# Reading the interface of a minibinder for methyltransferase H

Our starting design is a 74-residue minibinder that lays two helices against bacterial ribosomal RNA large subunit methyltransferase H. Every structure and every change in binding here comes from computation, not measurement.

Target: MKEFHLITVGKLKDKHLEAIEADYLKRIKNPKLILHEVKASADHPETEAKNVIKKVETLSSDSKMILLTEFGTEYDSQKFSRWLSTEIQNHCLIFVVCGAQGPSSALKEKAHFQLSLSALTLPHKLARILLVEQLYRAQTIREGHPYHN

Starting binder: GKEEERYEKKTFEAFDEIREFIKILEERAKKNGDENGEAERKEYREFFAEMMRDLREQEKAYKERMKKRKAEES

Here is the predicted structure of the unmutated complex.
């Protein structure tokens, strides 16, 4: 089984959201989700993208980069769980959630897959927490845990 | 047309989904707040109330935009 990684640009900067995220991360165990925060670049979005791509490359040479975008593929929870189960058999999965500026064209061109969590344009902090919650929910579906219902 | 109707339906469904997501987060926060005292519970309640208010305002604005657009098409 390959790995789960989440790369986020910038800090969450909210104690309530940080506590909620930490609780979900603790519960995601099969596979474990490892969080990596990349510094937001106030100077240049291309530098930011380069830092994300460099991080992806250091984590695994056999990885699949999944970029959260507004117009990516949407799944319901059952399809998302099945898709994840297939993908983790074949790849190290690296999810990327960008900061307030959204994903650059460089990241979109580099990404192997673009995922959308909602038809709404979500604030980036909410999108980050939603992704973590959806990954936990997918685990519960795989394991038959009643969280999903 | 059909594409516009499908997108509008998805957008309203997304508002419902995000409302449910916020409720899930609130339930998680209530468990944490019960362990950490009344002041922290109040902070979580206020945080989620603001989040829900912002979502309702977004939905209201969206409904007004759709209502205006449909009136202009008639």
């Amino acid at each position: 089984m390959k790995e789960f990684h989440l790369i986020t640009v910038g800090k969450l900067k909210d104690k309530h959201l940080e506590a909620i995220e930490a609780d979900y991360l603790k519960r995601i165990k099969n596979p474990k989700l490892i969080l990596h925060e990349v510094k937001a670049s106030a100077d240049h979005p291309e530098t930011e993208a380069k830092n994300v791509i460099k991080k992806v490359e250091t984590l695994s040479s056999d990885s699949k980069m999944i970029l959260l975008t507004e117009f990516g593929t949407e799944y319901d929870s059952q399809k998302f769980s099945r898709w994840l189960s297939t993908e983790i058999q074949n790849h190290c999965l690296i999810f990327v959630v960008c900061g307030a500026q959204g994903p650059s064209s460089a990241l979109k061109e580099k990404a192997h897959f673009q995922l959308s969590l909602s038809a709404l344009t979500l604030p980036h902090k909410l999108a980050r927490i939603l992704l973590v919650e959806q990954l936990y929910r997918a685990q519960t579906i795989r394991e038959g845990h009643p969280y999903h219902n | 047309g059909k594409e516009e109707e499908r997108y509008e339906k998805k957008t309203f469904e997304a508002f419902d989904e995000i409302r449910e997501f916020i409720k899930i987060l609130e339930e998680r926060a209530k468990k944490n707040g019960d362990e950490n005292g009344e002041a922290e519970r109040k902070e979580y309640r206020e945080f989620f109330a603001e989040m829900m208010r912002d979502l309702r305002e977004q939905e209201k604005a969206y409904k007004e935009r759709m209502k205006k657009r449909k009136a202009e098409e008639s």

Along the binder's first helix, A14, F15 and I18 gather around target L120, F21 and L25 cover a greasy patch around target I129, and K10 and R28 form salt bridges. Its second helix brings E43, Y44 and F47 against the target stretch from D14 to L17. Each variant is built on the best design so far, the incumbent, and compared with it.

## K10->V + F15->Y

Binder K10 pairs with target E74, and binder F15 rests on target L120. Is this variant good or bad for binding?

Prediction: Very bad. No reliable pose emerges. Valine cannot form the salt bridge, and tyrosine may bring a hydroxyl against leucine, so either could be responsible.

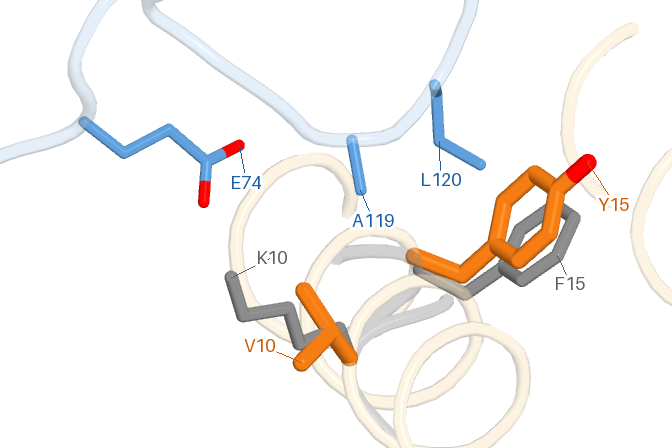
K10->V + F15->Y laid onto the earlier pose, with old side chains gray, new ones orange, and target E74, A119 and L120 blue. In every panel, a dashed line is a polar contact in that particular model; the description keeps to bonds found in a majority of the models.

## T11->F + F21->Y

Binder T11 grazes target A119 and L120, while binder F21 covers target L126, I129, L130 and E133. Are these replacements favourable or unfavourable?

Prediction: Strongly unfavourable. The binder cannot be placed with confidence. Burying a hydroxyl in the greasy patch may be costly, or the new phenylalanine may crowd the target loop.

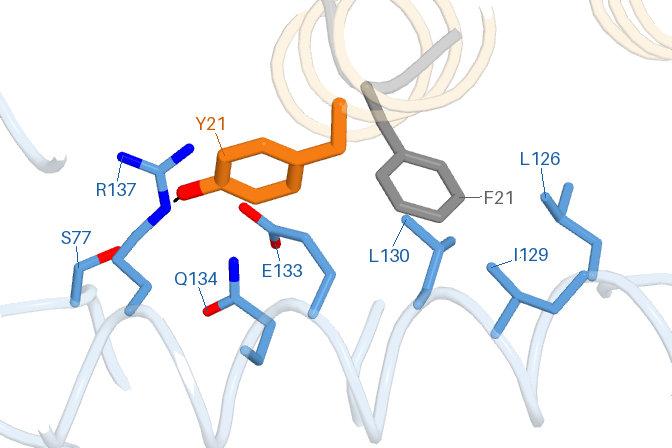
F21->Y beside target L126, I129, L130 and E133.

## Y7->E + F47->E

Binder Y7 has no lasting target contact, but binder F47 lies against target D14, H16 and L17. Would you expect two glutamates to destabilise the complex?

Prediction: Yes, it is likely destabilised. The pose is uncertain, though trading a ring for a negative charge beside target D14 is a plausible cause.

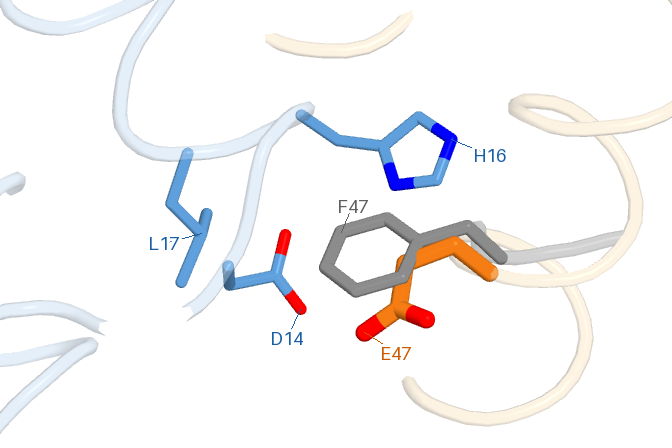
F47->E laid onto the earlier pose, near target D14, H16 and L17.

## F21->I + E43->H

Binder F21 occupies the patch around target I129, and binder E43 pairs with target K15. Suppose both were replaced: would this be a poorer binder?

Prediction: Yes, a much poorer one, with no dependable pose. Branched isoleucine may fit the patch less well than a flat ring, and histidine gives up the charge that complements lysine.

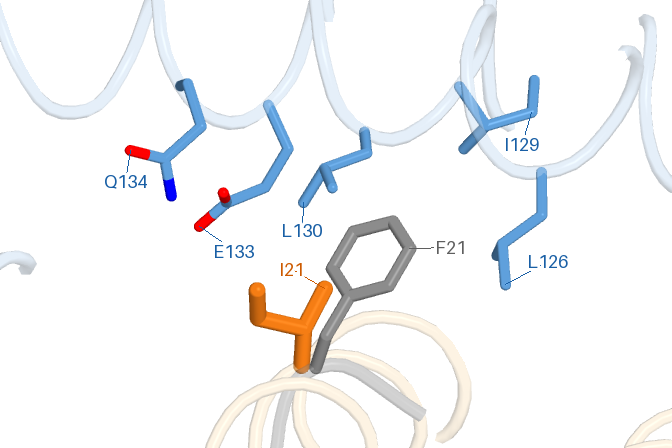
F21->I among target L126, I129, L130 and E133.

## I18->M + N32->I

Binder I18 touches target L120 and L122, whereas binder N32 has no steady partner. Good or bad for binding?

Prediction: Very good, and this becomes the incumbent. Binder M18 keeps both leucine contacts, I32 reaches target A19, I20 and D23, and binder A29 now meets target I20. The enlarged hydrophobic footprint probably helps, although flexible methionine may contribute too.

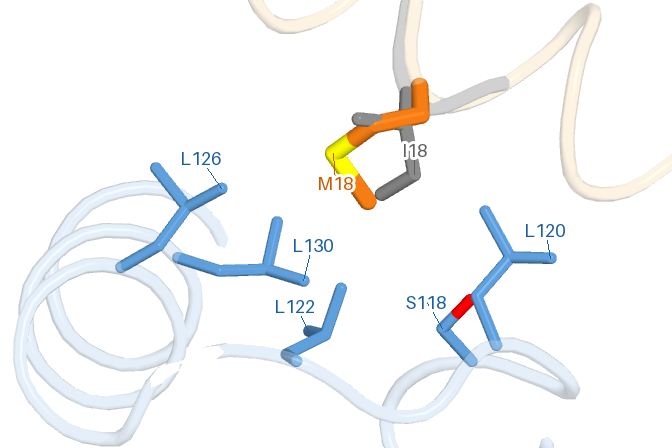
I18->M beside target L120, L122, L126 and L130.

## M18->V + I32->G

Binder M18 spans target L120 and L122, and binder I32 covers target A19, I20 and D23. Is shrinking both favourable or unfavourable?

Prediction: Strongly unfavourable. Valine reaches only target L120, glycine holds no contact, and binder A29 loses target I20. Reach seems to matter, and glycine may also loosen the helix.

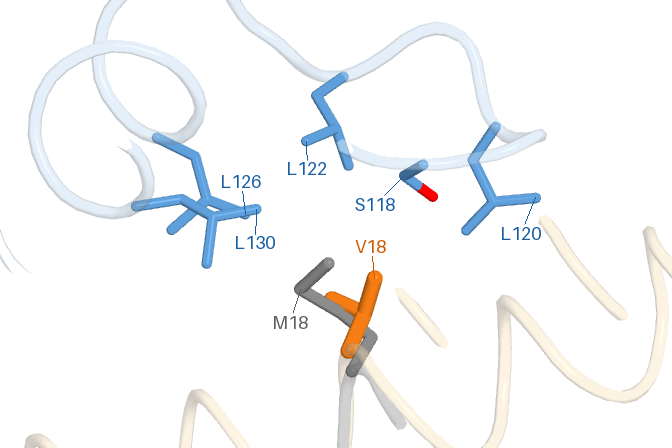
M18->V near target L120 and L122.

## A14->V + I32->K

Binder A14 nestles against target A119 and L120, while binder I32 sits by target A19, I20 and D23. Would you expect this variant to destabilise the complex?

Prediction: Yes, severely, leaving no trustworthy pose. Valine may be too bulky for alanine's place, and lysine may suit the partly nonpolar site poorly despite the nearby aspartate.

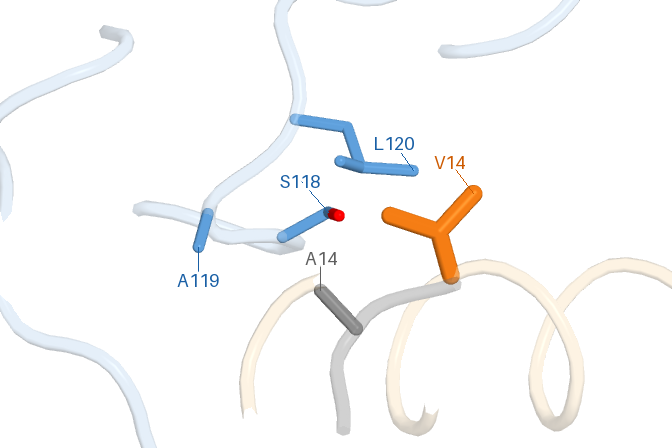
A14->V laid onto the earlier pose, beside target S118, A119 and L120.

## Y7->R + F47->Y

Binder Y7 still lacks a steady partner, and binder F47 contacts target D14, H16 and L17. With these replacements, would the binder be poorer?

Prediction: No, better, and both are carried forward. Binder Y47 retains the ring's contacts and adds a hydrogen bond to target D14. That is the likelier explanation, since binder R7 holds no contact, but a longer-range effect of its charge remains possible.

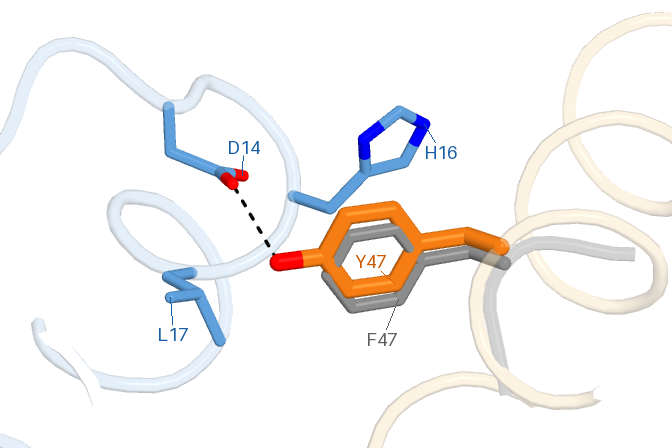
F47->Y beside target D14, H16 and L17.

## I32->Y + F48->S

In the new incumbent, binder I32 touches target A19 and I20, and binder F48 also leans on target I20. Good or bad for binding?

Prediction: Very bad. No convincing pose is found. Tyrosine may overfill its site, while small, polar serine would withdraw hydrophobic cover from target I20.

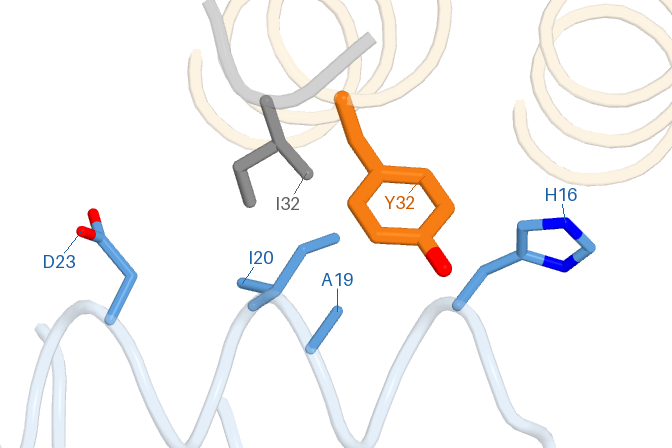
I32->Y near target H16, A19, I20 and D23.

## R7->L + F21->H

Binder R7 makes no steady contact, while binder F21 meets target I129, L130 and E133. Is this pair favourable or unfavourable?

Prediction: Neither; it looks neutral, and the incumbent stays. Binder H21 keeps only target L130, but binder M18 gains that leucine, and binder I24 and L25 reach target E133. Binder L25 and R28 lose packing against target I20 and D23, respectively. The rearrangement may balance out, so phenylalanine is apparently not indispensable.

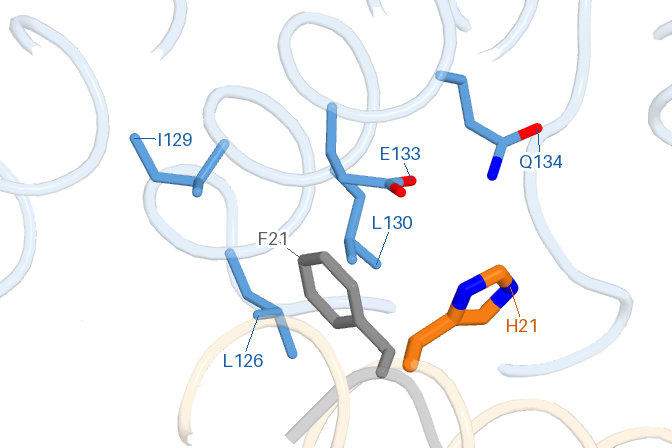
F21->H among target L126, I129, L130 and E133.

## F21->L + A29->W

Binder F21 lies on target I129, L130 and E133, and binder A29 on target I20. Would you expect these replacements to destabilise the complex?

Prediction: Yes, greatly. Without a credible pose, we can only suspect that leucine fits less well than a ring or that tryptophan is too large.

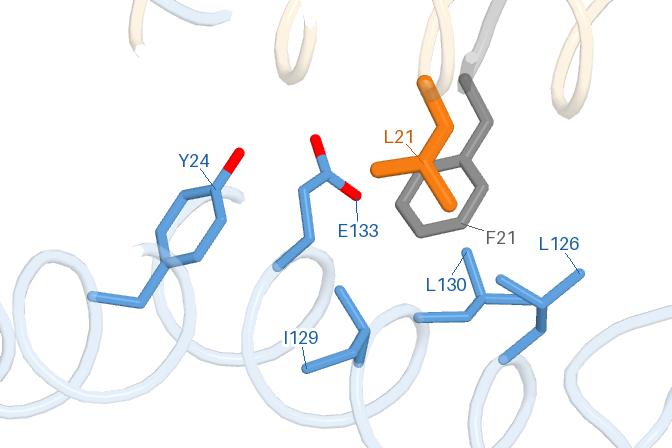
F21->L near target L126, I129, L130 and E133.

## R28->W + Y47->W

Binder R28 forms a salt bridge with target D23, close to target R27, and binder Y47 hydrogen-bonds to target D14. Suppose both were tryptophan: would binding be poorer?

Prediction: Yes, far poorer. Binder W28 lies against target D23, Y24 and R27 and hydrogen-bonds to that tyrosine, but the salt bridge is gone. Binder W47 keeps target H16 and L17 while losing D14, and binder F48 leaves target I20. Added bulk apparently cannot repay these losses.

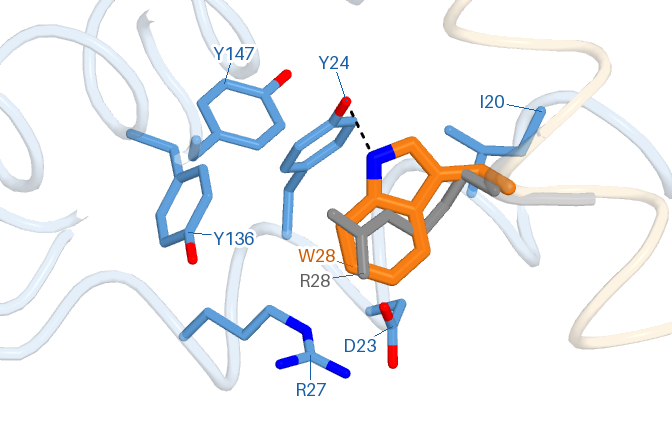
R28->W beside target D23, Y24 and R27.

## Y44->F + Y47->Q

Binder Y44 touches target H16, and binder Y47 covers target D14, H16 and L17. Good or bad for binding?

Prediction: Very bad. Binder F44 keeps its contact, and binder Q47 still hydrogen-bonds to target D14 but packs only against H16. Binder E43 gains a hydrogen bond to that histidine, while binder R28 loses packing against target D23. Hydrogen bonds seem a poor substitute for the lost ring.

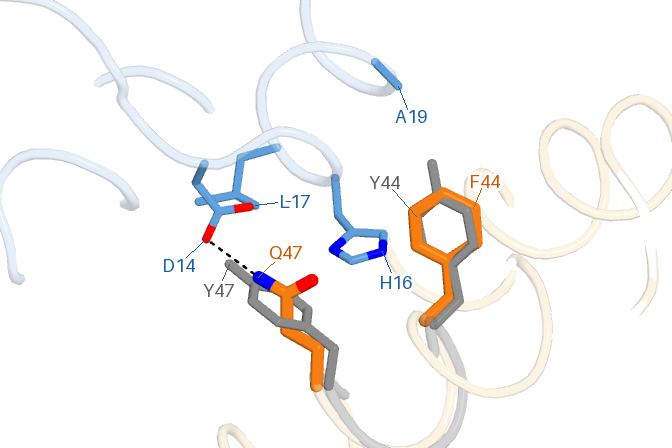
Y44->F + Y47->Q near target D14, H16 and L17.

## F15->W + L55->G

Binder F15 rests on target L120, which binder L55 only brushes. Is this variant favourable or unfavourable?

Prediction: Strongly unfavourable. Tryptophan keeps its contact and glycine loses a marginal one, which hardly explains the drop. Glycine may instead weaken the binder's own fold.

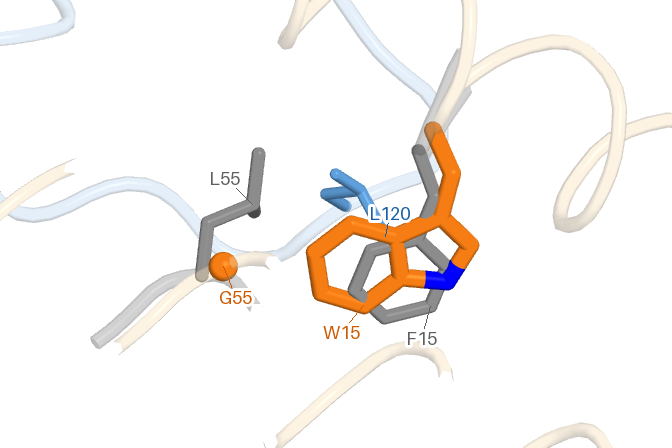
F15->W + L55->G around target L120.

## I32->V + E43->R

Binder I32 meets target A19 and I20, and binder E43 pairs with target K15. Would you expect this variant to destabilise the complex?

Prediction: Yes, it is likely destabilised. Valine touches target D23 instead, and arginine puts a positive charge beside target K15. Repulsion and lost hydrophobic contact probably outweigh a new contact between binder M18 and target L126.

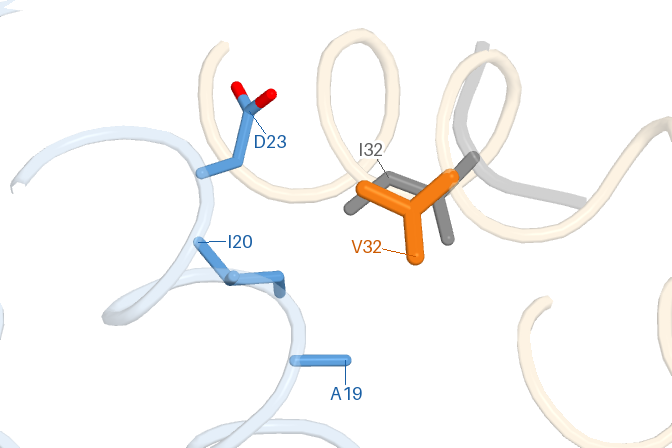
I32->V beside target A19, I20 and D23.

## A29->Y + E43->D

Binder A29 touches only target I20, and binder E43 bridges to target K15. Suppose both were replaced: would the binder be poorer?

Prediction: No, better, and this is the new incumbent. Binder Y29 spreads over target H16, A19 and I20, while binder D43 scarcely reaches target K15. Binder E35 gains a salt bridge to target R27, albeit near target D23. Binder I32 shifts from target A19 to D23, and binder R28 and Y44 lose some packing. The ring's broad coverage plausibly tips the balance.

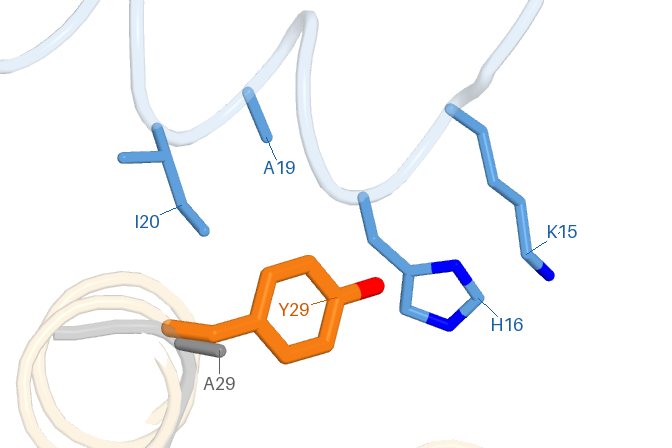
A29->Y beside target H16, A19 and I20.

## Y29->L + Q58->K

Binder Y29 covers target H16, A19 and I20, whereas binder Q58 just skims target T121. Good or bad for binding?

Prediction: Very bad, and the pose becomes uncertain. Leucine may not span the surface that tyrosine covers, though the added lysine could also be responsible.

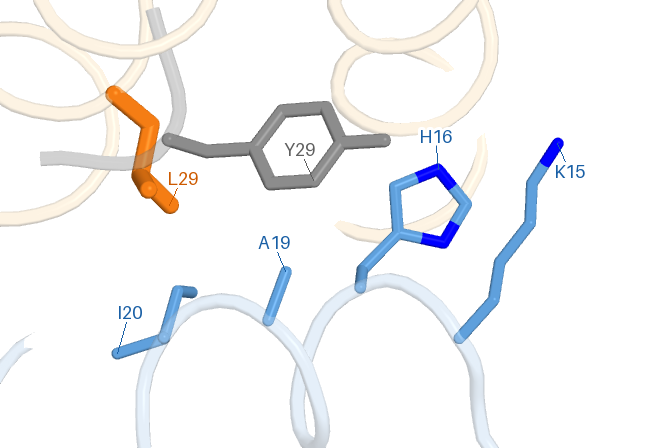
Y29->L laid onto the earlier pose, near target H16, A19 and I20.

## T11->V + R28->K

Binder T11 grazes target A119 and L120, and binder R28 pairs with target D23 while resting on Y24. Are these replacements favourable or unfavourable?

Prediction: Neither, so the incumbent stays. Valine remains peripheral, and lysine preserves the salt bridge while packing against target I20, D23 and Y24. Binder I32 trades target I20 for A19, and binder M51 loses target L126. Gains and losses seem to cancel.

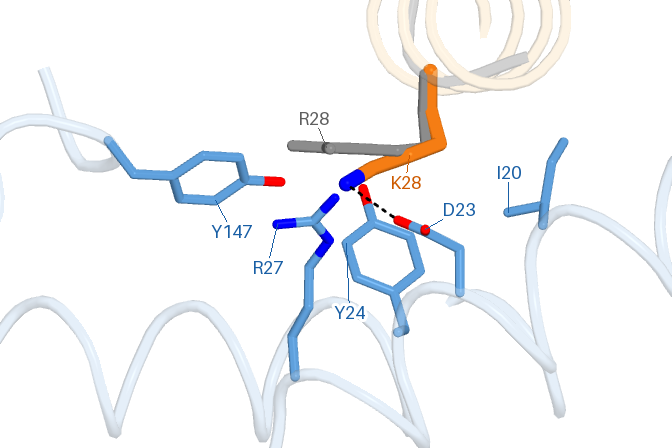
R28->K among target I20, D23, Y24 and R27.

## E20->D + R28->K

Binder E20 has no lasting target contact, and binder R28 engages target D23 and Y24. Would you expect this pair to destabilise the complex?

Prediction: No, stability likely stays about the same, and the incumbent is retained. Aspartate finds no partner. Lysine again keeps the salt bridge and reaches target I20 as binder I32 lets go of it, suggesting that either positive side chain serves.

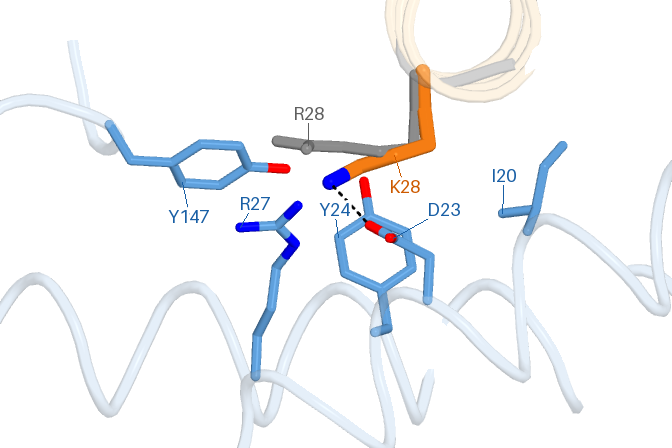
R28->K beside target I20, D23, Y24 and R27.

## What this target wants from a binder

The best design carries Y7->R + I18->M + A29->Y + N32->I + E43->D + F47->Y. It is predicted to bind far better than the start, with a confidently modelled interface.

Final binder: GKEEERREKKTFEAFDEMREFIKILEERYKKIGDENGEAERKDYREYFAEMMRDLREQEKAYKERMKKRKAEES

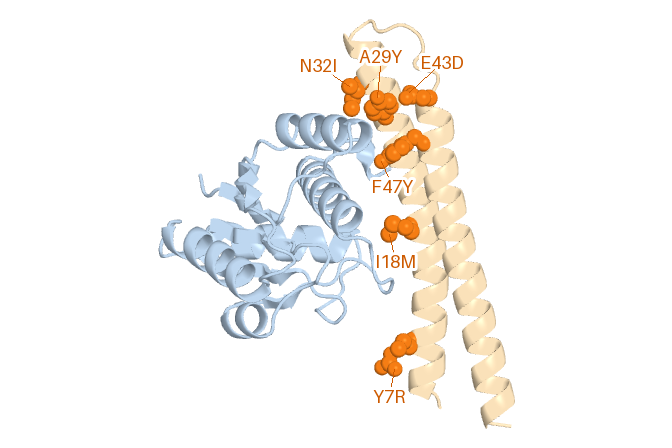
The final complex, with the target pale blue, the binder pale orange and side chains that differ from the start as orange spheres.

Because replacements come in pairs, preferences at single positions are inferences. Around target L120 and L122, the predictions favour small A14 with hydrophobic F15 and M18 on the binder. The patch around target I129 and L130 suits binder L25 and a compact ring at position 21, phenylalanine or possibly histidine. Around target I20, they favour broad cover from binder Y29, I32 and F48.

Among polar contacts, they favour binder Y47, which combines ring packing with a hydrogen bond to target D14, and arginine or lysine at binder position 28, opposite target D23.

They argue against positive charge facing target K15, negative charge facing target D14, glycine in the binder's helices, and indiscriminate bulk: every variant that introduces tryptophan is predicted to bind far worse.